Substitutions in a minibinder against an archaeal ArnR1-like domain

The target is an ArnR1-like winged helix-turn-helix domain-containing protein from Archaea.

Target sequence: MKNLDRILELLSDFKWCSINEIKTRISLPSDRLNEALSFLQEQSFISREDEKLRITPRGLKLLEIPS

Starting binder: SEEEEKIKKKKKILKSLLKFFFLLVFPEFADDDEEEDELLEEIIDFINGDDFEDFAENISDDEISEYISALKKTTSTSAFSFFLRELKDDLDDN

The predicted pose of the binder on its target:
């Protein structure tokens, strides 16, 4: 689950982060990244306001599971 | 060796299954955050322990297929498709 972990680690400081910034930091094609972000949002691991994303407490728990 | 590589692959599959069961299935059975935290801790302890090593070394491909089927039956089509894609990325990463 490398891609989920990398996204959540980038967001782990609880700061709002723009989708464009995530695209520059995560080495994935845009369609793959958008799919991962949509999944994380649907499951409440991240929150979205406009074009910005932030990790939730539930998302932080996922990082505790070893990969 | 081929044997070591098969066990590594099985470990990746099993960890992915545990993560996705925790993400998608177990919240429906936990009544509150405390139960979810207890389950999370049990999963972490299992993955880090010797029992997981023994389990991964001895599990058959058929048994793994049964766990994947169980995830499919208990999740939405889109969530299961995402699981398969993430797993493929983990296994094919060279």
């Amino acid at each position: 689950m490398k891609n989920l972990d990398r996204i959540l680690e980038l967001l782990s400081d609880f700061k709002w982060c723009s989708i464009n910034e995530i695209k520059t930091r995560i080495s994935l094609p845009s369609d793959r990244l958008n799919e991962a972000l949509s999944f994380l949002q649907e499951q409440s691991f991240i929150s979205r306001e406009d074009e910005k994303l932030r990790i939730t407490p539930r998302g932080l728990k996922l990082l505790e599971i070893p990969s | 060796s081929e044997e070591e590589e098969k066990i590594k692959k099985k470990k990746k599959i099993l960890k992915s299954l545990l993560k996705f069961f925790f993400l998608l299935v177990f919240p429906e059975f936990a009544d509150d955050d405390e139960e979810e935290d207890e389950l999370l801790e049990e999963i972490i302890d299992f993955i880090n322990g010797d029992d997981f090593e023994d389990f991964a070394e001895n599990i058959s491909d058929d048994e793994i297929s049964e766990y994947i089927s169980a995830l499919k039956k208990t999740t939405s089509t889109s969530a299961f498709s995402f699981f398969l894609r993430e797993l493929k990325d983990d296994l094919d990463d060279n």

All structures and effects here come from computation, and none from experiment.

The first mutant is K15R+I47L. Binder Lys15, in helix 1, hydrogen-bonds to the backbone of target Ser67, and binder Ile47, in helix 2, rests against target Pro66. Per the model, the pair probably leaves affinity unchanged, so the starting design remains the reference. Arg15 stays beside Ser67 without the hydrogen bond, and Leu47 still meets Pro66, suggesting that similar side chains are tolerated here.

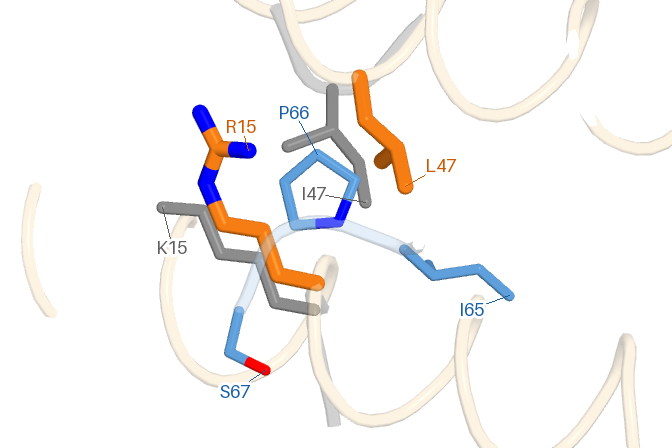
K15R+I47L near target Ile65, Pro66 and Ser67, with old side chains gray, new ones orange and target residues blue. Throughout, dashed lines are the polar contacts of just the one model drawn; some don't hold up in repeat predictions, and the text doesn't count them.

In I43K+R85Y, binder Ile43 grazes target Ile65, while Arg85, in helix 5, forms a salt bridge with target Glu35 despite lying near positive target Arg32. The mutant is predicted to bind far less strongly than the reference. It has no reliable placement. Losing the bridge or putting charge near a hydrophobic residue could each be responsible.

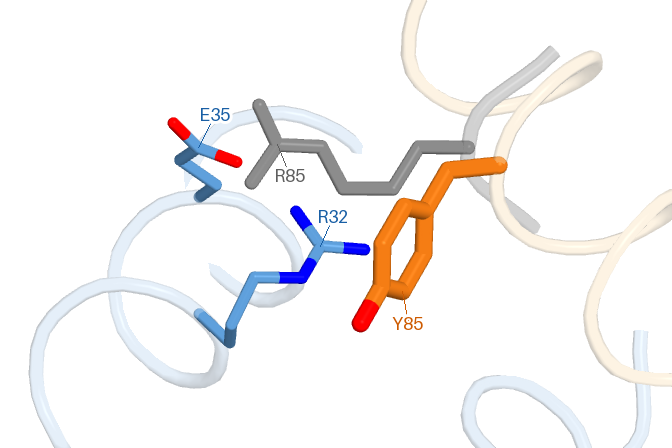
R85Y with target Arg32 and Glu35.

F20I+R85H+D90F replaces binder Arg85 along with Phe20, which nestles among target Met1, Leu4 and Phe39, and Asp90, which hydrogen-bonds to the backbone of target Met1 and Lys2. The combination appears to compromise predicted binding severely. No dependable complex emerges, and with hydrophobic and polar contacts altered together, the cause cannot be assigned.

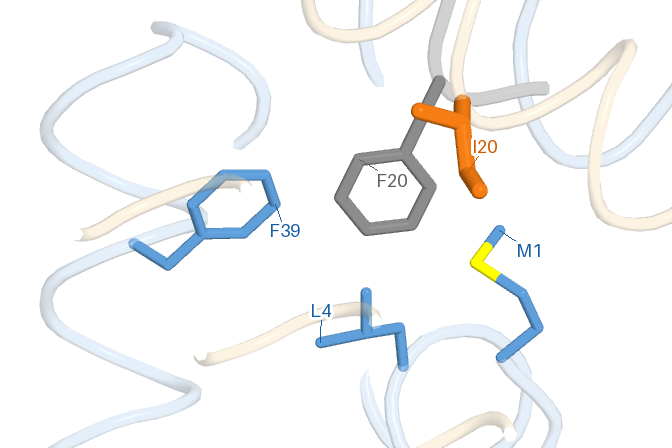
F20I with target Met1, Leu4 and Phe39.

L23F+L24P+I44V changes binder Leu23 (against target Phe39, Phe45 and Leu62), Leu24 (against target Phe39 and Gln43) and Ile44 (against target Glu64 and Pro66). Modelled affinity is probably unaltered. The binder shifts: Phe23 leaves Phe39 and reaches target Lys61 and Ile65, Pro24 meets Phe45, and Val44 also moves toward Lys61 and Ile65. The new packing seems merely to replace the old.

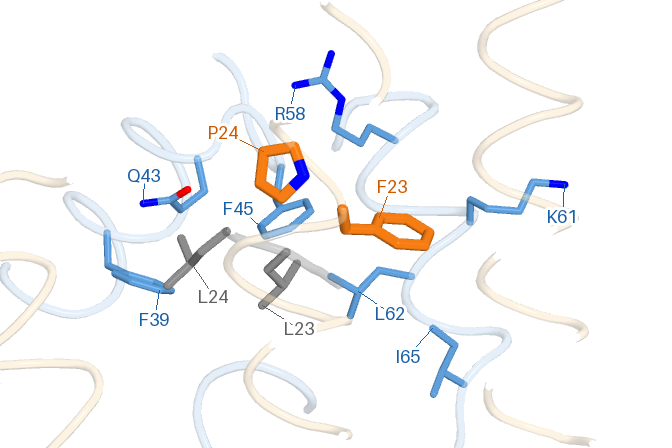
L23F+L24P with target Phe39, Gln43, Phe45, Arg58, Lys61, Leu62 and Ile65.

K15W+I44R alters binder Lys15 and Ile44, which touch the target's C-terminal stretch from Glu64 to Ser67. The mutant is expected to bind less strongly than the reference. Its position is uncertain. Bulky tryptophan may fit poorly beside Ser67, or charged arginine beside Pro66.

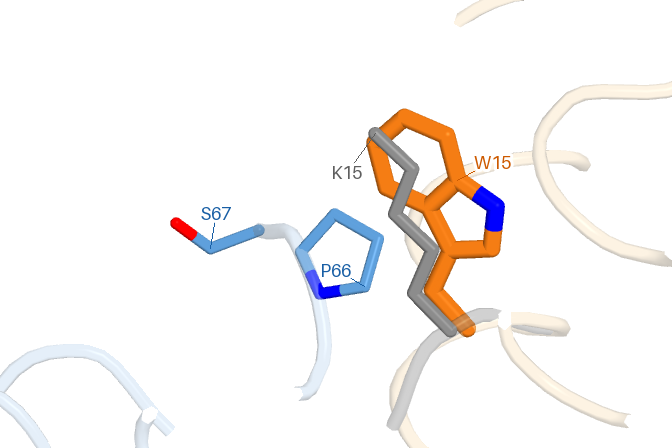
K15W with target Pro66 and Ser67.

D33E lengthens a binder loop residue that only brushes target Lys61. Per the run, it appears neutral for predicted binding. Glu33 reaches Lys61 to form a salt bridge, but such a pair may gain little if it stays exposed to water.

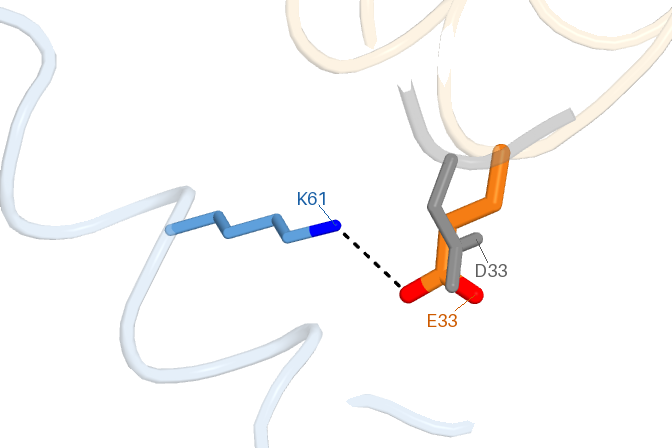
D33E with target Lys61.

E36A removes a salt bridge between the binder's helix 2 and target Arg58. Per the model, it probably boosts affinity, and the mutant becomes the reference. Ala36 makes no lasting contact, but binder Phe26 now meets target Phe45 and Arg58, and binder Phe22 meets target Leu62, while binder Leu24 loses its contacts. Trimming the glutamate may let these aromatic rings settle against the target.

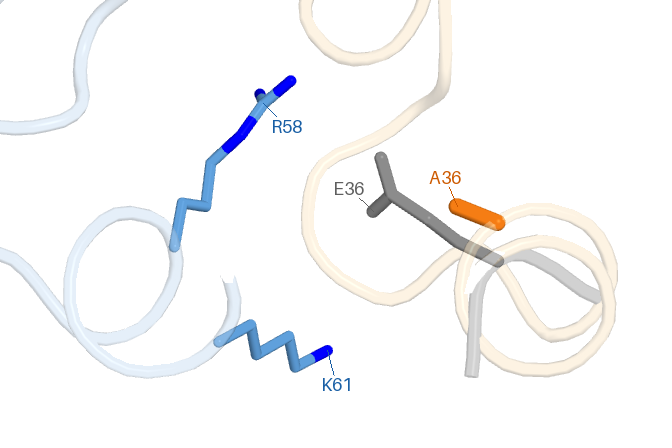
E36A with target Arg58 and Lys61.

L23I+D33E+G49S changes binder Leu23, still against target Phe39, Phe45 and Leu62, and loop residues Asp33 and Gly49, neither in steady contact. The mutant seems, in the model, to bind about as strongly as the reference. Ile23 adds target Gln43, Glu33 only skims target Lys61, and Ser49 stays clear. Salt bridges from binder Asp31 to target Arg58 and binder Glu86 to target Arg32 disappear, perhaps offsetting any gain.

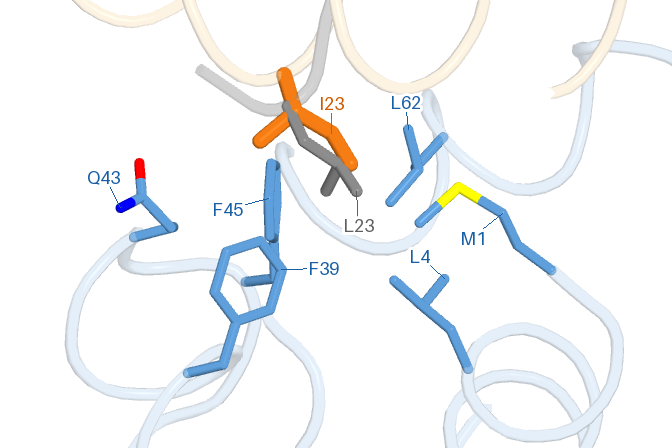
L23I with target Met1, Leu4, Phe39, Gln43, Phe45 and Leu62.

I13V+L23I pairs the same Leu23 substitution with one at binder Ile13, a helix 1 residue without steady target contact. The pair appears to improve predicted binding and is carried forward. Ile23 keeps leucine's partners, Val13 stays off the interface, and binder Phe26 gains target Lys61. Since L23I also occurs in a neutral mutant, it cannot simply take the credit, and the contacts explain little.

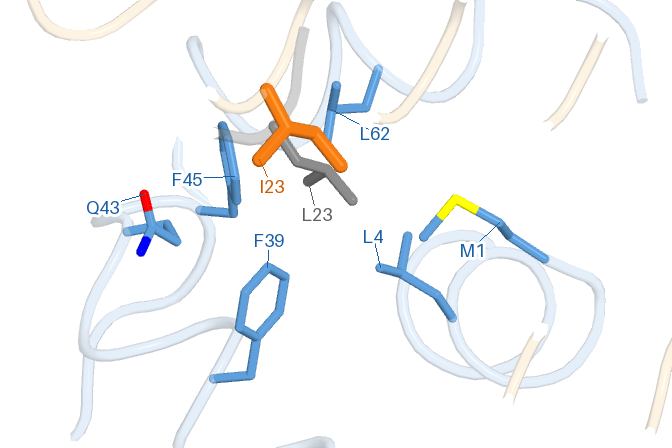
L23I, from the I13V+L23I mutant, with target Met1, Leu4, Phe39, Gln43, Phe45 and Leu62.

D32S changes a binder loop residue with no regular target partner. It probably lowers modelled affinity and is dropped. Ser32 makes no steady contact either, but binder Phe26 loses target Phe45 and its backbone hydrogen bond to target Arg58, and binder Glu41 approaches like-charged target Glu64. Asp32 may help hold the loop in shape.

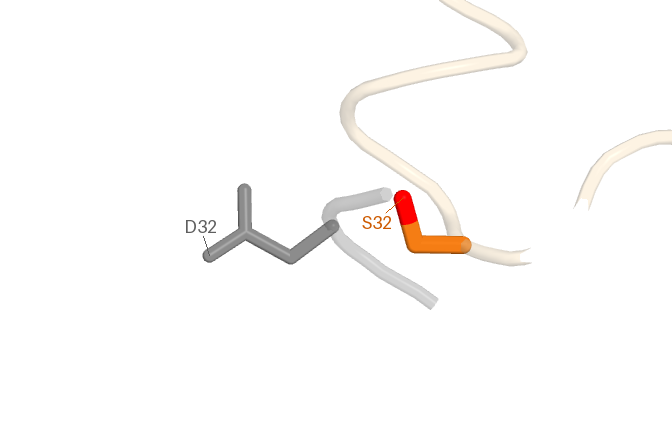
D32S, with the old binder laid onto the new pose and no target residue near enough to draw.

In L40Q+A79K, binder Leu40, in helix 2, lies against target Lys61 and Ile65, and Ala79, in helix 5, grazes target Phe39. The mutant is predicted to bind more strongly than the reference and replaces it. Gln40 keeps leucine's contacts and adds hydrogen bonds to the Lys61 backbone and target Glu64, while Lys79 only brushes Phe39 and target Gln43. An amide plausibly suits this partly polar edge, though its effect is not isolated.

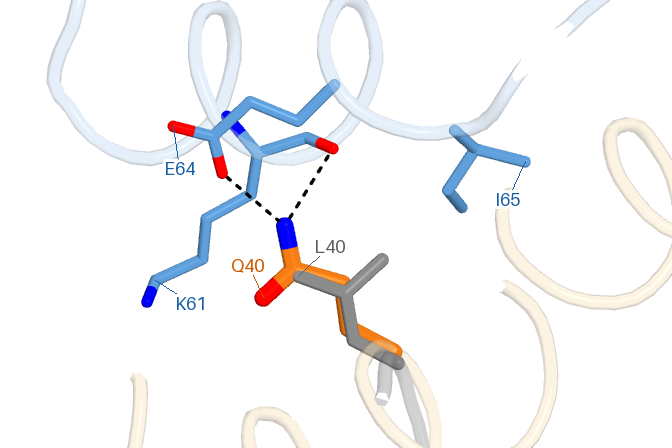
L40Q with target Lys61, Glu64 and Ile65.

F80Y adds a hydroxyl to binder Phe80, in helix 5, which has no steady target contact. Per the run, it appears to compromise predicted binding badly. No trustworthy pose results. The hydroxyl may disturb the binder's own packing.

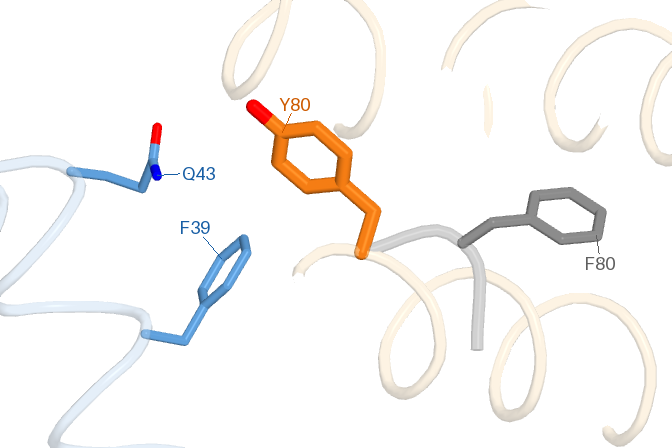
F80Y laid onto the earlier design's pose, with target Phe39 and Gln43.

F83A removes another helix 5 ring that makes no lasting target contact. Per the model, it probably raises affinity, and it joins the reference. Ala83 stays off the target, but binder Phe20 gains target Leu4 and binder Leu24 regains target Phe39, although binder Gln40 loses its bond to target Glu64. Less bulk may let helix 1 seat better.

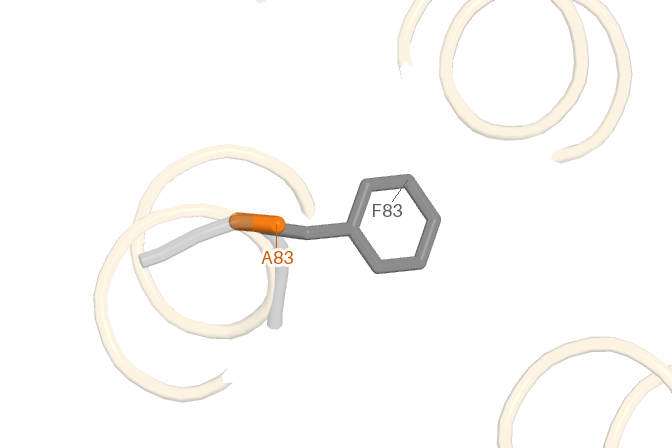
F83A, with no target residue near enough to draw.

F80Y is now tried alongside Ala83, with binder Phe80 still lacking a steady partner. The mutant is expected to bind far less strongly than the reference. Tyr80 meets target Phe39, while binder Phe20 loses both Phe39 and target Leu4. Given both results, tyrosine here probably upsets the packing around the central hydrophobic contact.

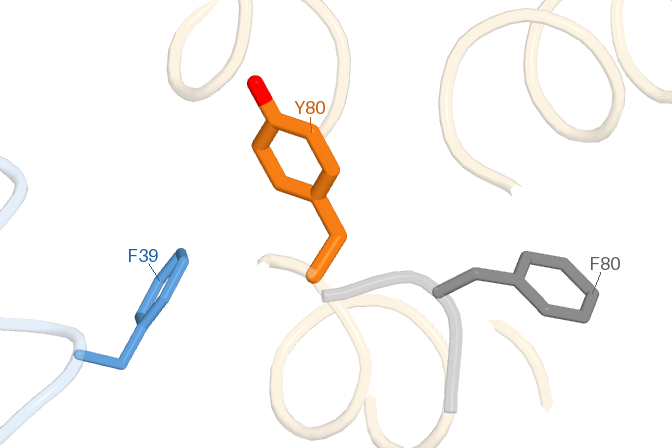
F80Y with target Phe39.

F22L+D37S+E86Q changes binder Phe22 (against target Ile65), Asp37 (salt-bridged to target Lys61) and Glu86 (hydrogen-bonded to target Met1 and Asn3, and salt-bridged to target Arg32). The trio appears to boost predicted binding and becomes the reference. All the new side chains touch the target only lightly, but binder Phe29 gains target Phe45, binder Ala30 gains Lys61, and binder Lys15 regains the target Ser67 backbone. Closer loop packing may outweigh the lost bridges, though no single substitution can be credited.

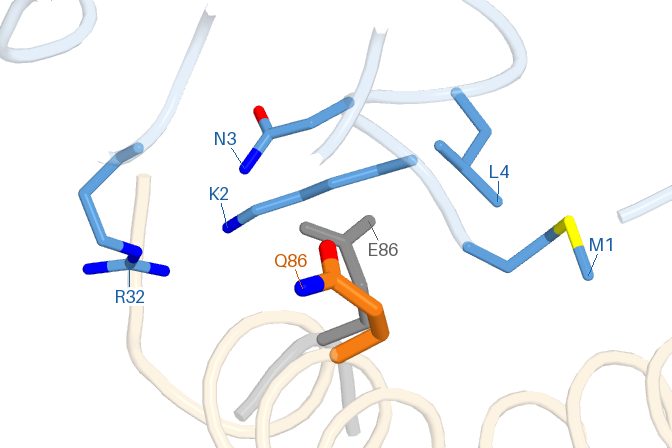
E86Q with target Met1, Lys2, Asn3, Leu4 and Arg32.

F20M+D90W replaces binder Phe20, among target Met1, Leu4 and Phe39, and Asp90, bonded to the target's N-terminal backbone. It probably lowers modelled affinity sharply. The binder finds no convincing placement. This echoes F20I+R85H+D90F, suggesting that the ring, the carboxylate or both are needed.

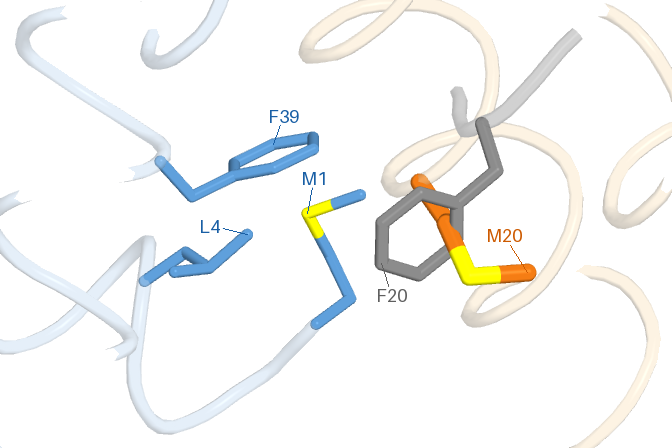
F20M laid onto the earlier design's pose, with target Met1, Leu4 and Phe39.

In P27E+F82M, binder loop residue Pro27 makes a backbone hydrogen bond to target Arg58, and Phe82, in helix 5, sits among target Leu4, Glu35, Ala36 and Phe39. The mutant is predicted to bind far less strongly than the reference. Its pose is unresolved. Glutamate may loosen the loop, or methionine may fill the ring's site poorly.

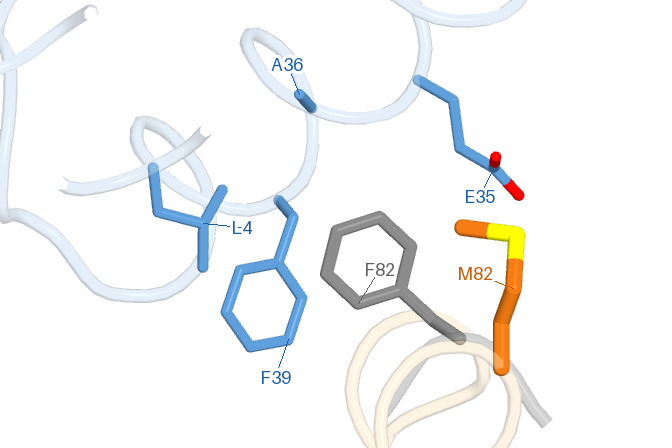
F82M laid onto the earlier design's pose, with target Leu4, Glu35, Ala36 and Phe39.

The best design carries I13V+F22L+L23I+E36A+D37S+L40Q+A79K+F83A+E86Q. Its interface is confidently modelled, and its predicted binding is far better than the starting binder's.

Final binder: SEEEEKIKKKKKVLKSLLKFFLILVFPEFADDDEEASELQEEIIDFINGDDFEDFAENISDDEISEYISALKKTTSTSKFSFALRQLKDDLDDN

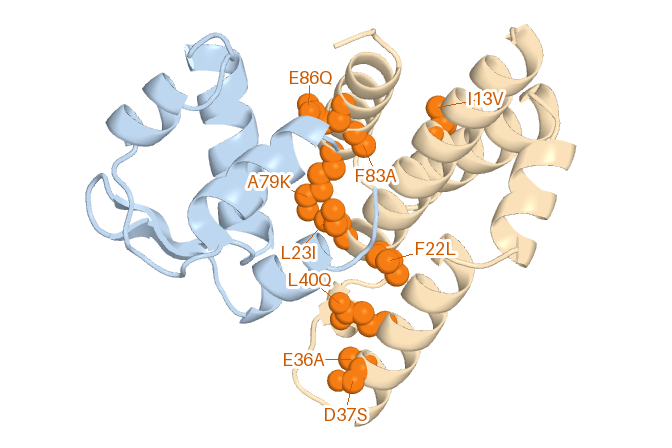
The final complex, with the target pale blue, the binder pale orange and substituted side chains as orange spheres.

The predictions favor hydrophobic cover of target Met1, Leu4, Phe39, Phe45 and Leu62, supplied by binder Phe20 and Phe82, aliphatic residues at 23 and 24, and loop Phe29. At the target's C-terminal end, they favor aliphatic binder residues at 44 and 47 against Pro66, and hydrogen bonding from binder Lys15, Lys19 and Gln40. Binder Lys19 also pairs with target Asp5, Asp31 with target Arg58, Arg85 with target Glu35 and Asp89 with target Arg32, while binder Asp90 holds the target's N-terminal backbone.

Salt bridges from binder positions 33, 36, 37 and 86 look dispensable, and alanine is favored at 36 and 83. The predictions disfavor tyrosine at binder position 80 and serine at 32. They also argue against replacing binder Phe20, Pro27, Phe82, Arg85 or Asp90, and against K15W+I44R, though that evidence comes only from combined substitutions.